Nanobody design against a Replication protein A 14 kDa subunit-like protein

The target, from Tenthredinoidea and possibly one domain of the full protein: MIKKRINGQLVSQHIGDQIILLGSINKINPSGTSMELKTSDNMIITVSLSEPIDSHLEGYIEVHGTVQSKSSISCSNFVRFPNEMTEKFDSEQYNDLILLSNTLGSNKWKMSETNTIL

The starting nanobody: QVQLQESGGGLVQAGGSLRLSCAASGRTDSLYIMGWFRQAPGKEREFVTAIGWSDGDTNYADSVKGRFTISRDNAKNTAYLQMNSLKPEDTAVYYCAGVDSENLTPFNFNKYWGQGTQVTVSS

Predicted complex (target, then binder):
């Protein structure tokens, strides 16, 4: 099954769907069981986690999960990116890319074996 | 490295049709996605449509579904936008966009814009 890559504005259209959402970690609760993810289009999405994570984790991640509501996702796994990879991130260009590639299938998104180094 | 040039814009009466072209030149071997955005005066640029270059998959904004059709001619490196049943609300500058990348990732891709072509729909 190919998951669609979306940004924040598309979340509400995908309730119940398995998706991939890129964002930066805004904050993590003290128990490490949920986080706020700031999307490339500046929306805050709550991400619930099945296993606790380090509450000091920072940076960009891709969340793979199921959309639970217009503002929440149940995470099945995530991929963290090295800071040096993300230094040039251009959120406006990424939002354009999401719109251009939406419904074209996630097989157009290629990741090297190193993109999953988390 | 890729240049995009739109053509086919103009003035048309509501209910009419226009066909836009977006010709790509330069290093076009790695074109991956082509599509259109549009921008009306005083408004933010909005997505219109896209086509996957090799597989022909398409995506349309809800506001144009059933009226607009994107297609491509890979031999000419050209994407086409057939616009039917035009409305005054379709009045905008239409920008062609292109994406190249062998490994499309959030942090590694090239995106190109054309200079735009004006479409004006009179009531």
């Amino acid at each position: 099954m190919i998951k669609k890559r979306i940004n924040g504005q598309l979340v509400s259209q995908h309730i119940g769907d398995q998706i991939i959402l890129l964002g930066s970690i805004n904050k993590i609760n003290p128990s490490g069981t949920s986080m706020e993810l700031k999307t490339s289009d500046n929306m805050i999405i709550t991400v619930s986690l099945s296993e606790p994570i380090d509450s000091h984790l920072e940076g960009y991640i891709e969340v793979h999960g199921t959309v639970q509501s217009k503002s929440s996702i149940s995470c099945s796994n995530f991929v963290r990116f090295p800071n040096e990879m993300t230094e040039k991130f251009d959120s406006e260009q990424y939002n354009d890319l999401i719109l251009l590639s939406n419904t074209l299938g996630s097989n157009k998104w290629k990741m090297s074996e190193t993109n999953t180094i988390l | 490295q890729v240049q995009l040039q739109e053509s086919g814009g103009g003035l048309v009466q509501a209910g009419g049709s226009l066909r836009l072209s977006c010709a790509a030149s330069g290093r076009t071997d790695s074109l991956y996605i082509m599509g259109w955005f549009r921008q009306a005066p005083g408004k933010e640029r909005e997505f219109v449509t896209a086509i996957g270059w090799s597989d022909g998959d398409t995506n349309y904004a809800d506001s144009v579904k059933g009226r607009f059709t994107i297609s491509r001619d890979n031999a000419k490196n050209t994407a086409y936008l057939q616009m039917n049943s035009l409305k005054p609300e379709d009045t905008a500058v239409y920008y062609c966009a292109g994406v190249d990348s062998e490994n499309l990732t959030p942090f590694n891709f090239n995106k190109y814009w054309g200079q735009g072509t004006q479409v004006t729909v009179s009531s």

The site centres on a target helix carrying Gln93, Tyr94, Asp96, Leu97, Leu99, Leu100 and Ser101. On one side, the target's Leu22, Phe81, Met85, Thr86 and Phe89 form a largely hydrophobic patch, and beyond the helix a loop presents Lys108, Trp109 and Lys110. The starting nanobody meets the helix with all its CDRs and some framework, while CDR3 also covers the patch. Numbering is sequential along each chain rather than by an antibody scheme.

All the structures and binding effects here are computed, and none has been measured. Each round modifies the incumbent, meaning the best design so far.

1. Were the binder to take on Ile51Met in CDR2, the predicted result would be essentially no change in binding. Ile51 has no steady contact, and methionine only grazes target Leu104, while binder Asn59 loses its hydrogen bond to the backbone of target Asn102. The position seems too peripheral for a longer, more flexible side chain to help. The starting design remains the incumbent.

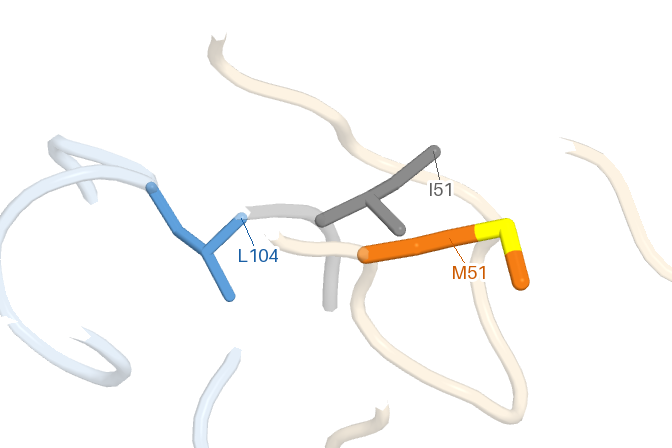
Ile51Met beside target Leu104, with the old side chain in gray, the new one in orange and target residues in blue. These views use one predicted model apiece and draw its polar contacts as dashes; the description keeps to bonds found in a majority of the models.

2. Once Tyr32Trp in CDR1 and Glu102Asp in CDR3 are made, the modelled interaction is greatly strengthened. Tyr32 lies against target Lys108 and hydrogen-bonds to its backbone. Tryptophan gives up that bond but reaches both Lys108 and Trp109, as its broader ring might be expected to. Shortening Glu102 removes only a glancing contact with target Lys110. Elsewhere, CDR3 gains packing on the target's Leu100, Phe81 and Asp90, while binder Phe47 and Asn59 lose some contacts. The tryptophan is the more visible explanation, but neither substitution is tested alone. Both are carried forward.

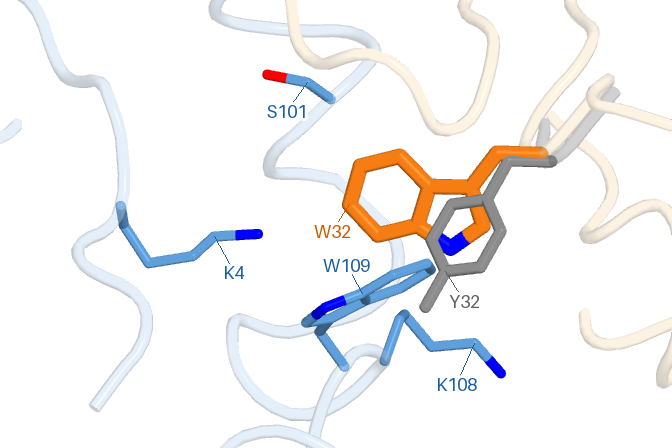
Tyr32Trp with target Lys4, Ser101, Lys108 and Trp109, the old binder laid onto the new pose.

3. Thr105Glu in CDR3 is predicted to improve binding. Neither the incumbent's threonine nor the glutamate touches the target steadily, so the contacts do not explain the gain. A negative charge may suit the target's lysine-bearing loop at longer range, though that is only a guess. This variant becomes the incumbent.

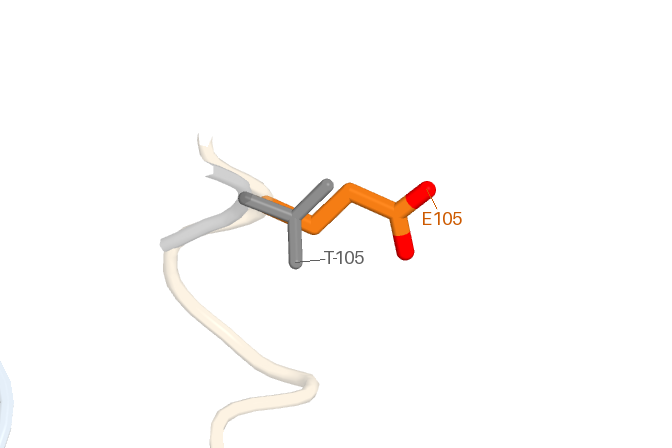
Thr105Glu, with no target residue close enough to be drawn.

4. The computed interaction between the target and the Lys111Ile variant suffers. In the incumbent, this CDR3 lysine has no steady contact, whereas isoleucine rests on the target's Gln93, Asp96 and Leu97. Other gains include a hydrogen bond from binder Asp57 to the backbone of target Gly105. However, binder Leu104 swaps target Arg5 and Leu97 for Trp109, and binder Phe109 leaves target Asp90. The β-branched side chain may make its own contacts at the expense of the rest of CDR3. The incumbent stands.

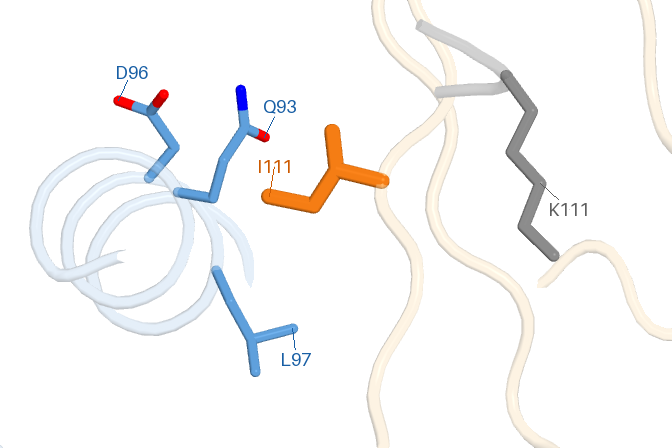
Lys111Ile with target Gln93, Asp96 and Leu97, the old binder laid onto the new pose.

5. If the binder takes on Asn103Glu and Pro106Phe, both in CDR3, its engagement with the target is expected to be impaired. Asn103 just brushes target Arg5, and glutamate forms no lasting contact despite its complementary charge. Pro106 sits against the target's Leu22, Phe81 and Tyr94, and phenylalanine trades Tyr94 for Glu62. An aromatic ring is an indifferent partner for a carboxylate, and losing proline may loosen the loop, but the effects of the two substitutions cannot be separated. Neither is kept.

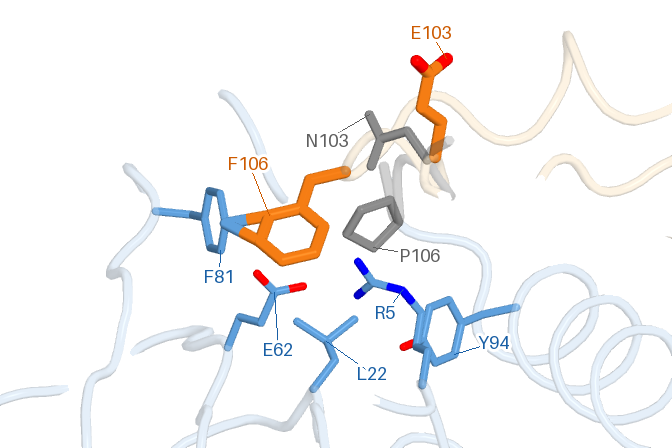
Pro106Phe and Asn103Glu with target Arg5, Leu22, Glu62, Phe81 and Tyr94.

6. Here's my read on Trp32Ala, Met34Ala and Tyr112Phe: going by the prediction, probably a loss in affinity. In CDR1, Trp32 covers the target's Ser101, Lys108 and Trp109, while alanine scarcely reaches Lys108. Binder position 34 grazes target Leu100 either way, and CDR3 position 112 stays on target Leu97 without its hydroxyl. The missing indole is the likeliest cause, although Met34 could also matter for the nanobody's own core. The incumbent is unchanged.

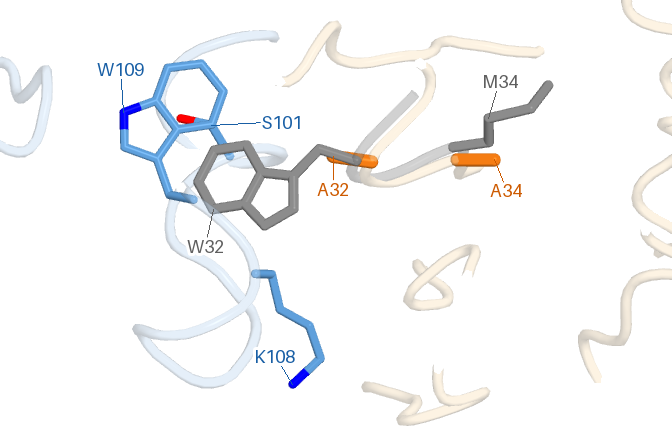
Trp32Ala and Met34Ala with target Ser101, Lys108 and Trp109.

7. Were the binder to take on Leu104Glu and Phe107Ile in CDR3, the result would be a large predicted loss of binding. Binder Leu104 nestles against the target's Arg5, Tyr94 and Leu97, and glutamate holds none of them. Phe107 spans the target's Leu22, Tyr60, Phe81, Met85, Thr86 and Phe89, but isoleucine merely skims Glu62 and Phe81. The pose shifts, binder Pro106 comes off target Leu22 and Tyr94, and binder Asp57 loses its salt bridge to target Lys108. New contacts to target Arg5 and Gln93 do not compensate. Both substitutions strip away hydrophobic packing, so either could be responsible, and both are dropped.

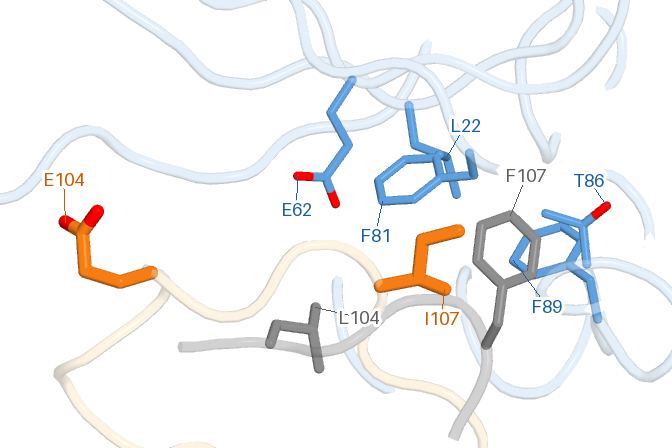
Phe107Ile and Leu104Glu with target Leu22, Glu62, Phe81, Thr86 and Phe89, the old binder laid onto the new pose.

8. Once Thr58Asp in CDR2 is made together with Asn103Pro and Lys111Leu in CDR3, the predicted interaction is strengthened. Binder position 58 grazes target Leu104 before and after, Pro103 gives up a faint contact with target Arg5, and Leu111 settles against target Gln93, where lysine had no steady hold. The pose shifts, bringing binder Phe47 onto target Leu100, binder Ser101 onto target Lys108, and binder Asp57 into a hydrogen bond with the backbone of target Gly105. Binder Trp32 leaves target Trp109, and binder Asp55 and Asp57 lose their salt bridges to target Lys108. Proline may stiffen CDR3, and leucine may fit better than isoleucine did, but no one substitution can be credited. All three enter the incumbent.

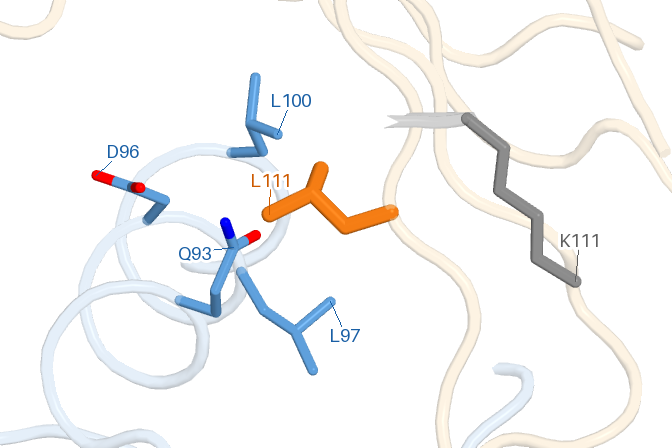
Lys111Leu with target Gln93, Asp96, Leu97 and Leu100, the old binder laid onto the new pose.

9. Pro106Ile with Phe109His, both in CDR3, sharply weakens modelled binding. Pro106 now touches target Trp109, and isoleucine adds target Arg5 and Tyr94. Phe109 lies along the target's Gln93, Tyr94 and Leu97, where the more polar histidine finds no steady contact. Binder Leu104 also lets go of target Leu97 and Lys108, although binder Trp32, Asn110 and Leu111 gain some packing. Lost helix coverage and a less constrained loop are both plausible causes. The incumbent stays.

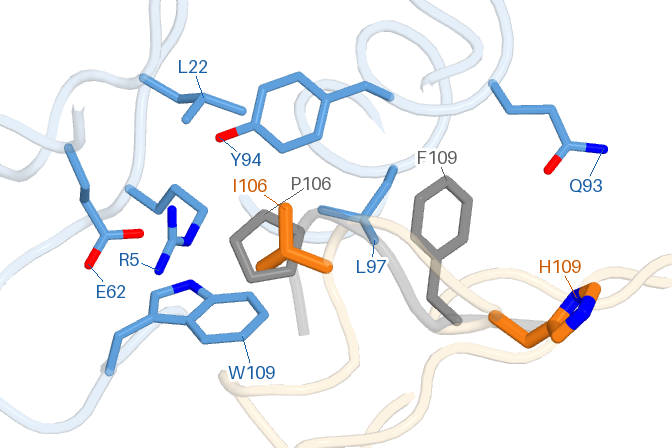
Pro106Ile and Phe109His with target Arg5, Leu22, Glu62, Gln93, Tyr94, Leu97 and Trp109.

10. The predicted interaction between the target and the Pro106Thr variant suffers badly. Locally, threonine looks attractive: it leaves target Trp109 but hydrogen-bonds to the target's Arg5 and Glu62 and rests on Leu22 and Phe81. Farther away, though, binder Trp32 loses target Lys108, binder Phe47 loses target Leu100, and binder Asp57 loses its bond to target Gly105. With the phenylalanine and isoleucine variants also faring worse, this lone substitution suggests that proline's backbone constraint matters more than extra contacts. Pro106 is retained.

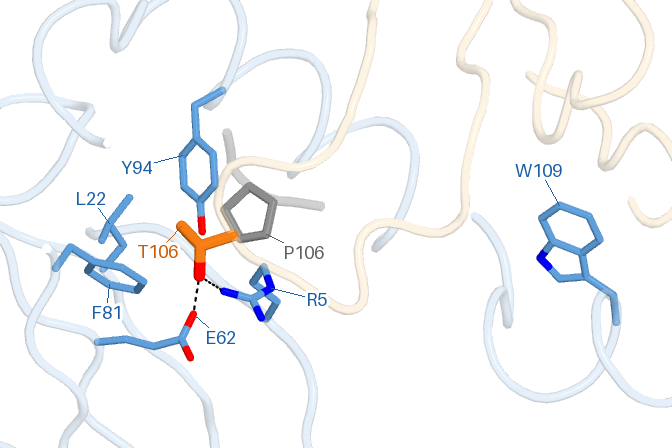
Pro106Thr with target Arg5, Leu22, Glu62, Phe81, Tyr94 and Trp109.

11. If the binder takes on Asn59Arg in CDR2 and Leu111Ala in CDR3, its engagement is expected to be severely impaired. In the incumbent, Asn59 sits against target Thr103 and hydrogen-bonds to it, while Leu111 rests on target Gln93. The variant cannot be placed reliably on the target, so there are no new contacts to interpret. Arginine may be too long for the asparagine's spot, and alanine too short to reach the helix. Both are discarded.

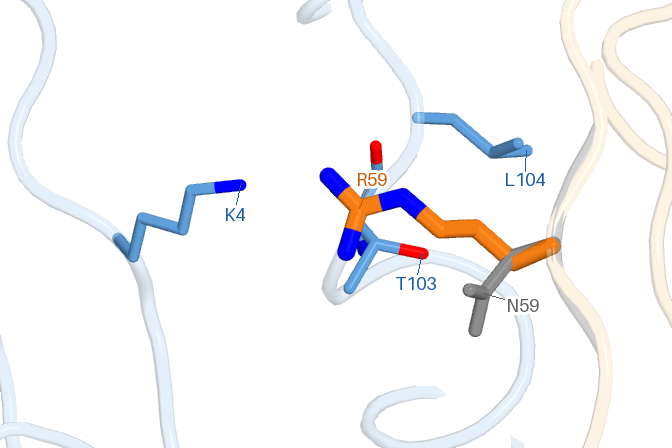
Asn59Arg with target Lys4, Thr103 and Leu104, the variant laid onto the earlier design's pose.

12. Here's my read on Ala97Gly, at the base of CDR3: probably no real difference in computed affinity. The alanine methyl only brushes target Leu100, and glycine loses that touch. Binder Glu105 also stops packing against target Lys110. Neither contact appears to contribute much, and the incumbent keeps its alanine.

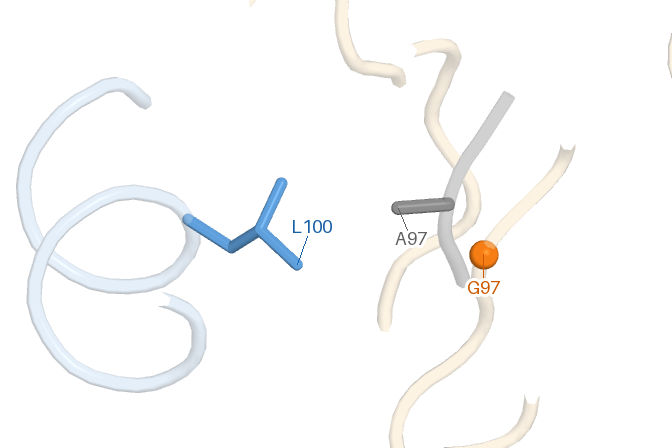
Ala97Gly beside target Leu100.

13. Were the binder to take on Asp55Glu in CDR2, predicted binding would be about the same. The extra methylene turns a light touch on target Ser106 into proper packing, and binder Trp32 regains target Trp109. The charge is unchanged, and a little more contact at this edge apparently adds nothing appreciable. Asp55 stays.

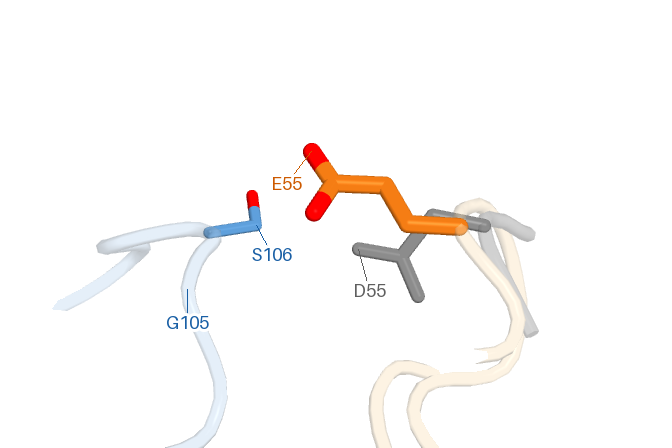
Asp55Glu with target Gly105 and Ser106.

14. Once Phe107His is made in CDR3, the modelled interaction is heavily undermined. Phenylalanine fills the patch formed by the target's Leu22, Tyr60, Phe81, Met85, Thr86 and Phe89, and with histidine no dependable pose emerges. Imidazole is smaller and costlier to pull out of water. Alongside the isoleucine variant in round 7, this suggests that the patch needs a ring that is both large and nonpolar. The incumbent keeps Phe107.

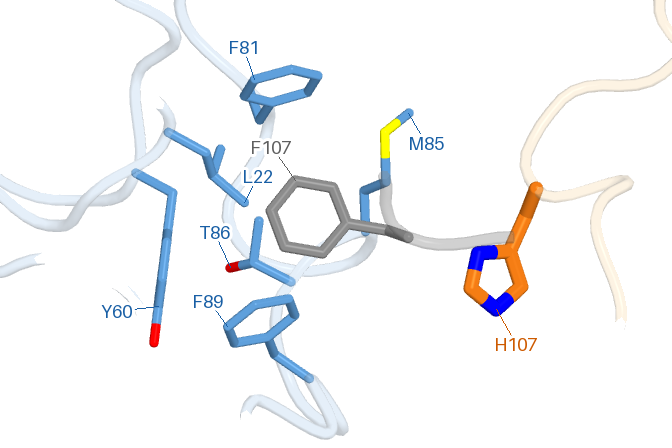
Phe107His with target Leu22, Tyr60, Phe81, Met85, Thr86 and Phe89, the variant laid onto the earlier design's pose.

15. Combining Trp32Tyr and Ile33Ala in CDR1 with Glu105Tyr in CDR3 greatly weakens predicted binding. Tyr32 restores the backbone hydrogen bond to target Lys108 and trades target Ser101 for Leu104. Ile33 covers the target's Leu100, Ser101 and Leu104, while alanine hardly reaches Leu100. Glu105, which in this incumbent forms a salt bridge with target Lys110, becomes a tyrosine lying on target Met85 and Asn115. The contacts that binder Phe47, Asp57 and Ser101 gained in round 8 also disappear. Lost bulk and lost charge may both contribute, and none of these substitutions is kept.

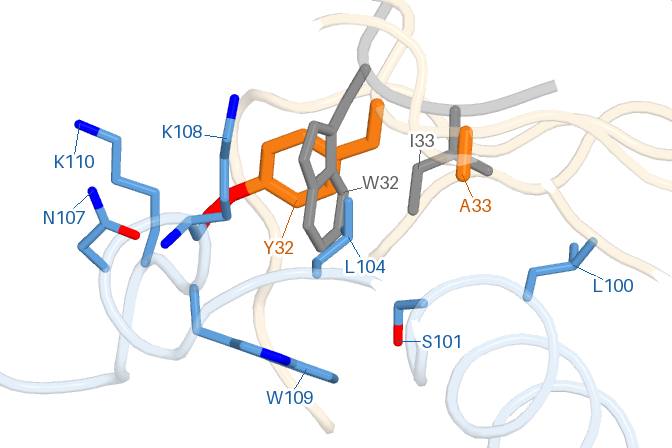
Trp32Tyr and Ile33Ala with target Leu100, Ser101, Leu104, Asn107, Lys108, Trp109 and Lys110.

The best design overall comes from round 8 and carries Tyr32Trp, Thr58Asp, Glu102Asp, Asn103Pro, Thr105Glu and Lys111Leu. It is predicted to bind far better than the starting nanobody, with a confidently modelled interface.

Its sequence: QVQLQESGGGLVQAGGSLRLSCAASGRTDSLWIMGWFRQAPGKEREFVTAIGWSDGDDNYADSVKGRFTISRDNAKNTAYLQMNSLKPEDTAVYYCAGVDSDPLEPFNFNLYWGQGTQVTVSS

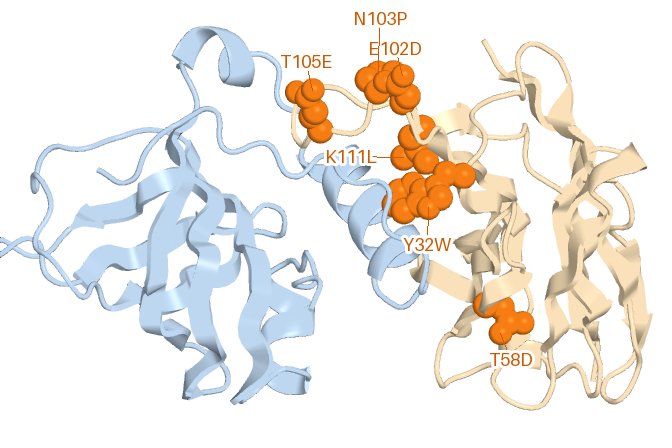
The whole final complex, with the target in pale blue, the binder in pale orange and side chains that differ from the start as orange spheres.

Against this target, the predictions favor broad hydrophobic coverage from a well-shaped CDR3. The clearest preferences are binder Phe107 in the patch around target Phe81 and proline at binder position 106, since each is costly to replace on its own. Binder Leu104 and Phe109 cover target Leu97, and Trp32 and Ile33 supply bulk along the stretch from target Leu100 to Lys108, although the evidence for these comes from combined substitutions. Binder Phe37 and Phe47 also cover target Leu100 but are never varied.

Around that core, the models favor an acidic residue at binder position 105, which ends up paired with target Lys110. The best design also has Asn59 bonded to target Thr103, the untested Arg45 paired with target Glu92 and Asp96, and Leu111 on target Gln93, where isoleucine fares worse than lysine. Modest changes at binder positions 51, 55 and 97 make little predicted difference. The predictions argue against shrinking the hydrophobic anchors, making them polar, or giving up Pro106 for a side chain that merely touches more of the target.